# A minibinder against an Actinomycetes antitoxin

The starting design was a 94-residue minibinder that paired its first strand with a strand of its target, an antitoxin from Actinomycetes, and laid its helices and tail against the target's helices.

Target: MTSMSASEARASLYPLIEQVNDDAVAIHITSRKGNAVLISEDEYNSLRETLYLMRSPANAARLAQGIAQLESGDVMEIDMERLAKELE

Starting design: MIFKLPKGVSEEVVKTFHKLVMGILKDEKSAEELAELAKELKELSKKDPNAMPIVVHAKHIARLAKEGNIEKAKKEIKRFKENGGKPPPFVPPQ

Binder residues M1, F3, L5 and K7 made backbone hydrogen bonds along the target from D74 to M80. The binder's first helix covered target M80, its third ran from target L70 to D42, and its tail reached target L47 and L63.

All structures and binding effects here were computed predictions, not measurements. Each design was made from the best design so far, and only improvements were carried forward. Residues belong to the binder unless marked as the target's.

## The helices and the paired strand

The first design modeled was H18S/H60S, and it appeared to impair binding. H18 had rested on target M80, L83 and A84, with hydrogen bonds to the backbone there; serine reached only target L83. S60 also drew away from target S46. Lost packing was a plausible cause, though the changes came together.

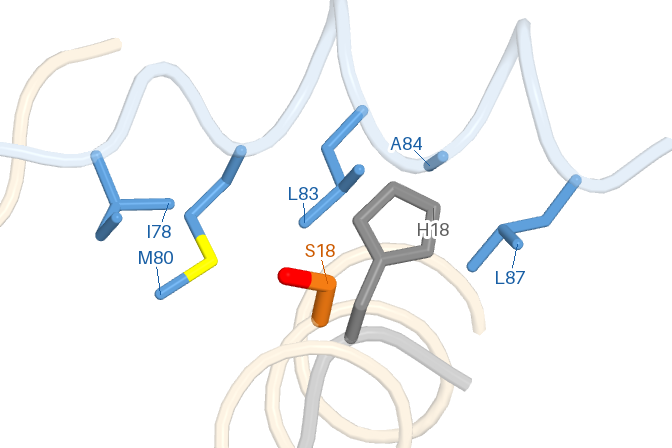
H18S near target M80, L83 and A84, with the old side chain gray, the new one orange and target residues blue. Throughout, dashed lines are the polar contacts of just the one model drawn; the discussion ignores those that don't recur across predictions.

With H18V included, the binder was predicted to outbind the starting design. Valine gave up the hydrogen bonds but kept the packing and added target L87. This greasy patch apparently valued a nonpolar fit over hydrogen bonding. H18V was kept.

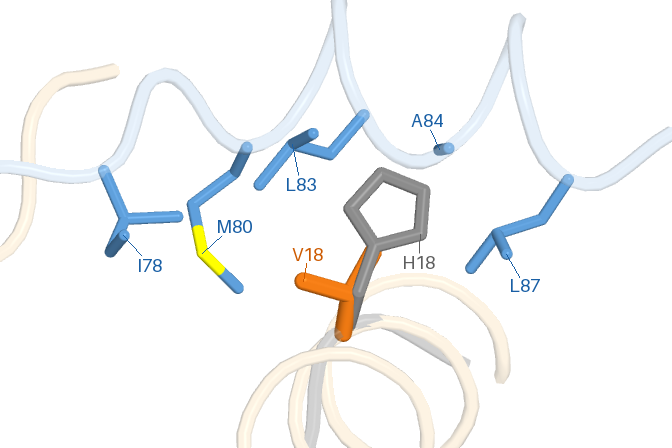
H18V beside target M80, L83, A84 and L87.

Relative to the best design so far, F17Y/R63M was expected to bind about the same. Tyrosine lay on target M80 as phenylalanine had. Methionine lost the salt bridges to target D42 and E49, suggesting that they were dispensable here.

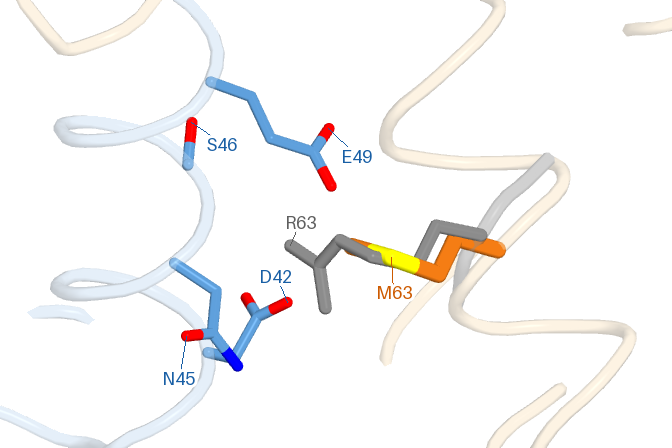
R63M near target D42, N45 and E49.

K7D seemed not to matter for predicted binding. It brought a like charge near target D74, but the hydrogen bonds to target Q69 and D74 survived, presumably because they used the binder's backbone.

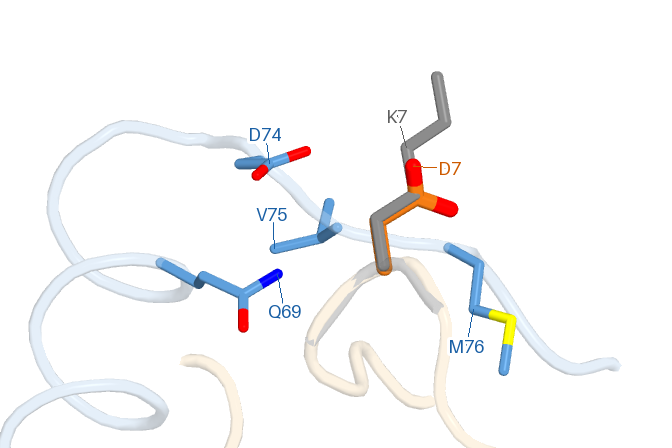
K7D beside target Q69, D74 and V75.

## The tail and the loops

For N50F/F90N, predicted affinity showed no real departure from the best design so far. Position 50 exchanged a hydrogen bond to target Q65 for packing against target Q69. Position 90 left target L63 and I67, and its backbone bonded to target E43. Gains and losses may have canceled.

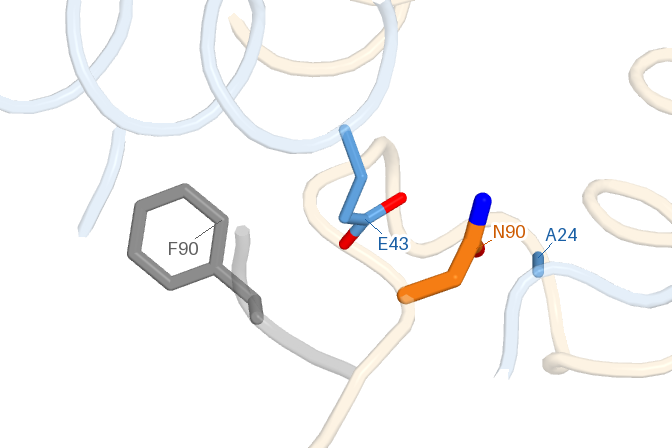
F90N near target A24 and E43, with the old binder laid onto the new pose.

Next came N69K/P89V, which appeared to enhance modeled binding. N69 had lacked a lasting partner, whereas lysine formed a salt bridge with target D42. Valine kept proline's contact with target T50 and added target L47. Either the charge pairing or the nonpolar packing could have helped, and both changes were kept.

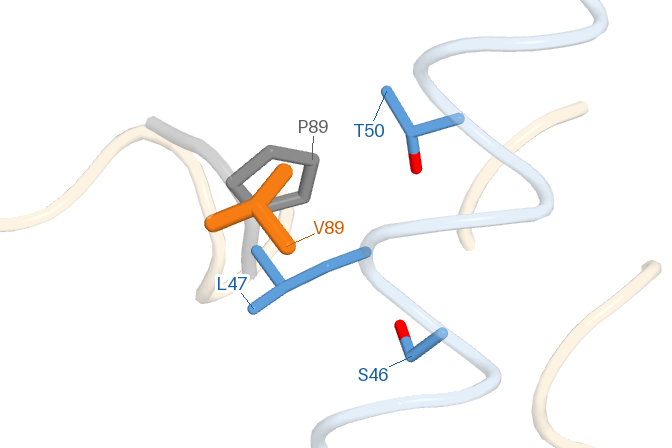
P89V beside target S46, L47 and T50.

With K75R in place, the binder was predicted to track the best design so far closely. Arginine kept the hydrogen bond to the backbone of target D22 and reached target N21 and A24 too, without evident benefit.

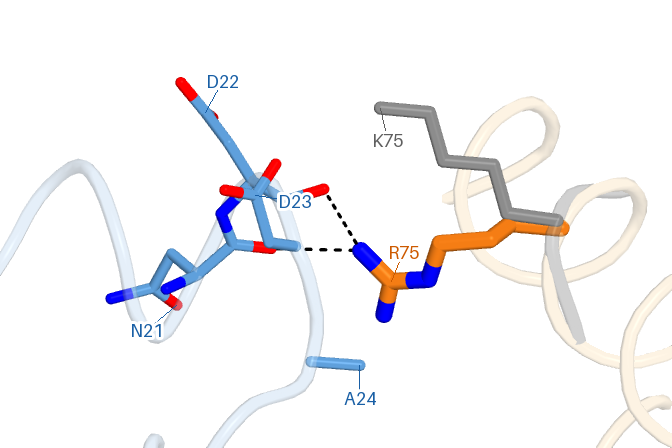
K75R near target N21, D22 and A24.

## Around the target's G66 and L70

Compared with the best design so far, P6R/K69M was predicted to bind far worse. Proline had nestled against target G66, Q69 and L70; arginine found hydrogen bonds but left that leucine. Methionine dropped the salt bridge to target D42. Either loss could have been costly.

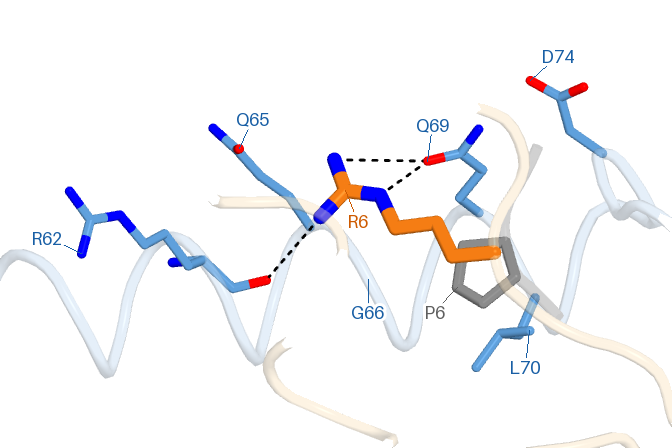
P6R among target R62, G66, Q69 and L70.

P53V/P87Y seemed to hurt computed binding. Valine held target L63 and L70 but lost proline's contacts with target G66 and I67. P87 had grazed target I67, and tyrosine found no stable partner. Proline's compact ring may have fitted this helix face better.

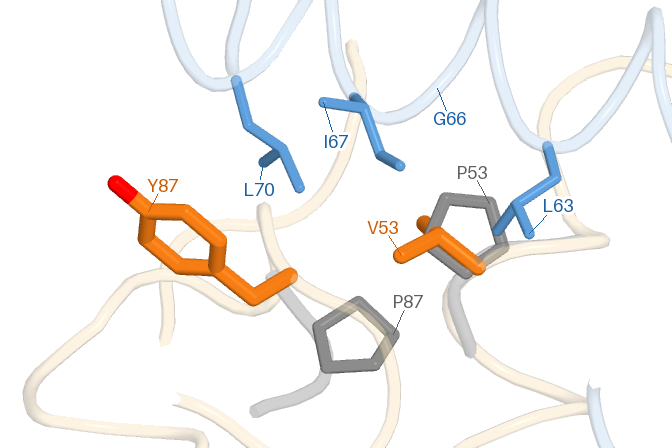
P53V/P87Y with target L63, G66, I67 and L70.

## The two ends of the binder

The predicted affinity of K75R/Q94F stayed level with the best design so far. Arginine repeated its earlier contacts, while phenylalanine settled against target M1, A26 and L47, where glutamine had only brushed the methionine. A chain end may be too mobile to profit from such packing.

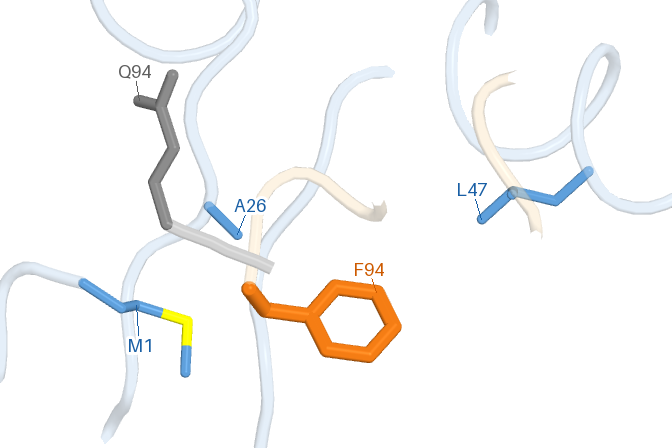
Q94F near target M1, A26 and L47, with the old binder laid onto the new pose.

When V9Y/V89N was modeled, it appeared to weaken binding. Tyrosine leaned more fully on target M76, while asparagine replaced packing against target T50 with a hydrogen bond. Elsewhere, P53 lost target I67 and L70. Position 89 may have preferred a nonpolar side chain, but it was not changed alone.

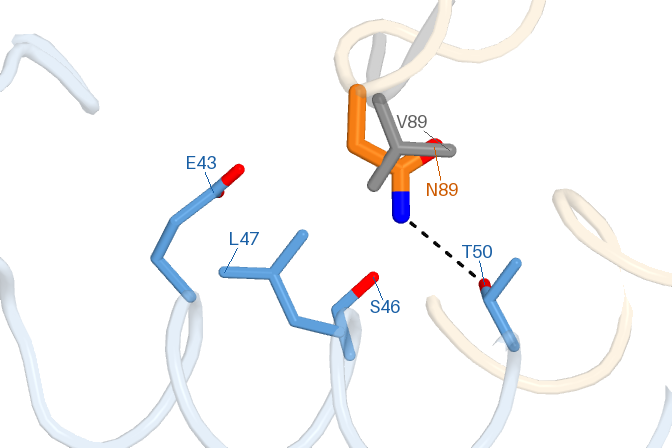
V89N beside target S46, L47 and T50.

A binder carrying I2K/F17L was expected to roughly match the best design so far. Lysine largely lost isoleucine's packing along target E77 to D79, and leucine still covered target M80. Position 17 apparently did not need a ring.

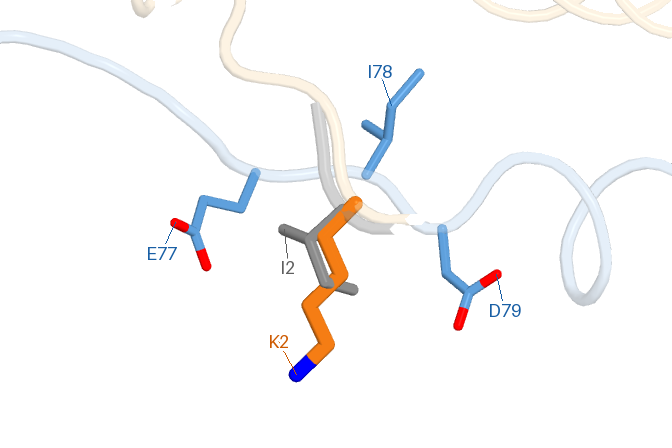
I2K along target E77, I78 and D79.

## The third helix and the surrounding interface

Relative to the best design so far, K59L/K86I probably bound better, according to the prediction. Leucine packed against target L53, which lysine had only skimmed. Isoleucine kept target L70 but gave up target I67 and a salt bridge to target E71. Nonpolar side chains plausibly suited these target leucines, and the pair was carried forward.

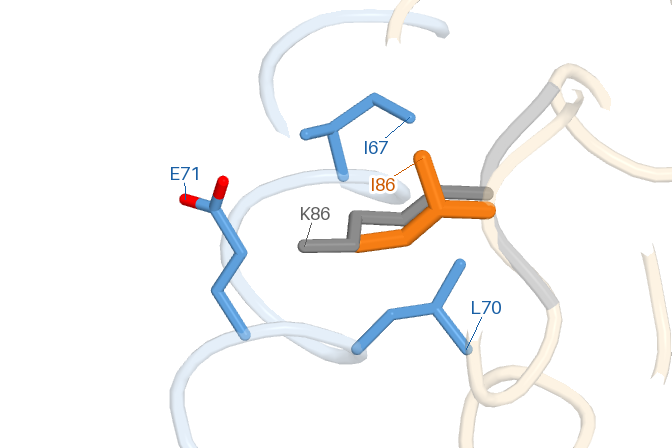
K86I near target I67, L70 and E71.

K46Y/E67K seemed to hurt predicted binding badly. Position 46 kept its backbone bond to target R62, and K67 turned a repulsion with target D42 into a salt bridge, so the local contacts did not explain the result. Elsewhere, L59 left target L53 and H60 loosened its hold, perhaps reflecting a shifted helix.

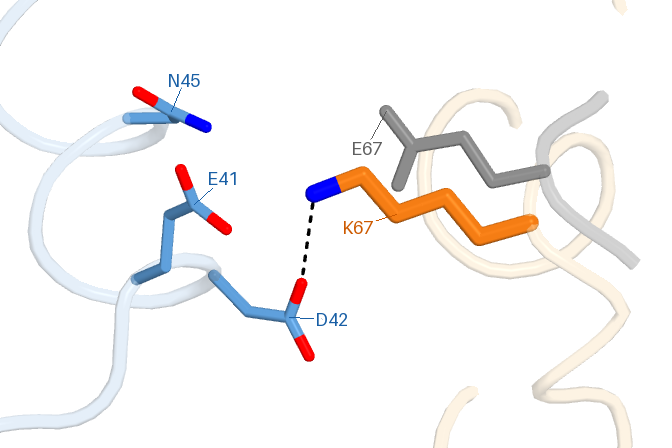
E67K near target E41, D42 and N45.

For H60N, computed affinity was about that of the best design so far. Histidine had hydrogen-bonded to target S46 and T50, while asparagine scarcely reached the target. Those bonds apparently contributed little.

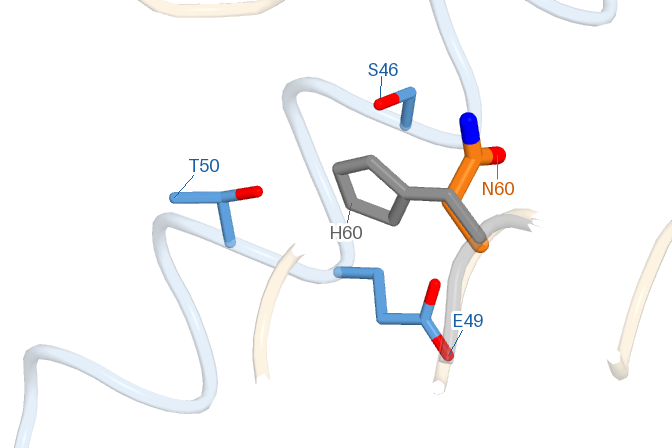
H60N beside target S46, E49 and T50.

R63Q/L64N was modeled next, and it appeared to impair binding severely. R63 had engaged target N45, S46 and E49, and L64 had rested on target D42; neither replacement held a contact. Since arginine's earlier removal was tolerated, suspicion fell on L64N or the combined loss.

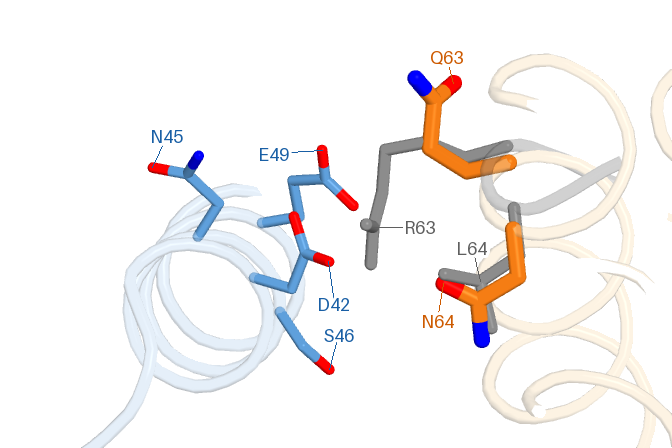
R63Q/L64N with target D42, N45, S46 and E49.

With V9T included, the binder was predicted to underperform the best design so far. Both side chains only grazed target M76, leaving no local explanation. H60 lost hydrogen bonds, but H60N had shed those without evident cost.

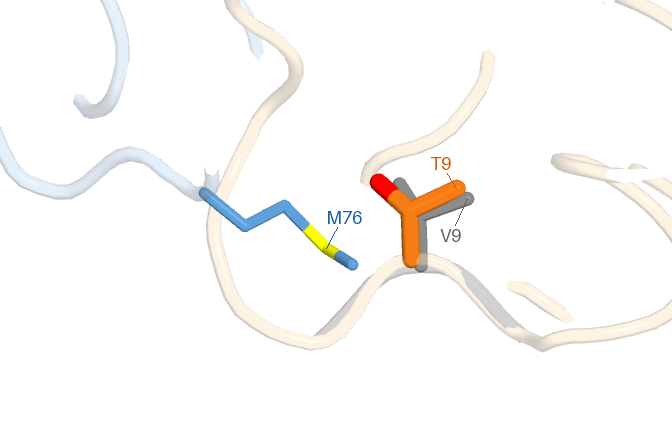
V9T beside target M76.

Against the best design so far, L59F/F90W was expected to bind far worse. Phenylalanine lost leucine's packing against target L53. Tryptophan kept target L63 and I67 while trading target T50 for M54. One or both larger side chains may have fitted poorly.

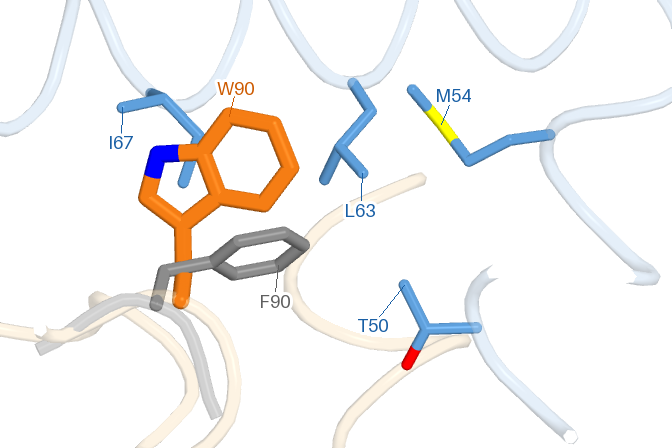
F90W among target T50, M54, L63 and I67.

## The whole interface

The best design overall carried H18V/K59L/N69K/K86I/P89V. It was predicted to bind far better than the start, with a confidently modeled interface.

Final design: MIFKLPKGVSEEVVKTFVKLVMGILKDEKSAEELAELAKELKELSKKDPNAMPIVVHALHIARLAKEGKIEKAKKEIKRFKENGGIPPVFVPPQ

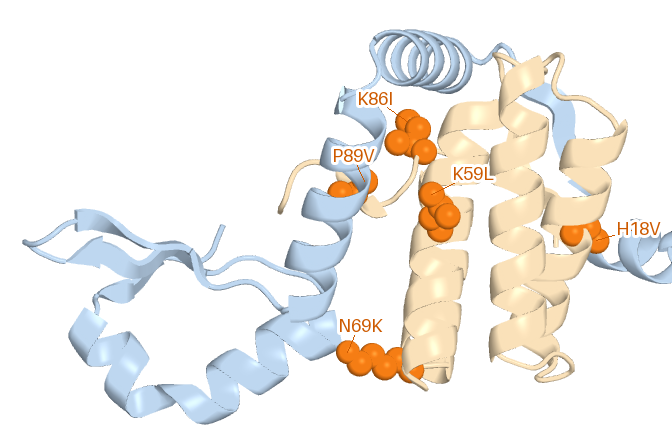
The final complex, with the target pale blue, the binder pale orange and side chains that differ from the start as orange spheres.

So what did this target want? The predictions favored a backbone-paired strand from M1 to K7, supported by nonpolar packing. The clearest preference was valine at 18, against target M80, L83, A84 and L87. Paired changes supported aliphatic side chains at 59, 86 and 89, facing target L53, L70 and L47 respectively, and lysine at 69 beside target D42.

They also favored keeping V9 and, on evidence from pairs, the prolines at 6 and 53 and leucine at 64. Changes to avoid included polar replacements at 9, 18, 64 and 89, added bulk at both 59 and 90, and K46Y/E67K. Extra contacts at 75 and 94 brought no predicted gain, and a new hydrogen bond or salt bridge was no assurance of one.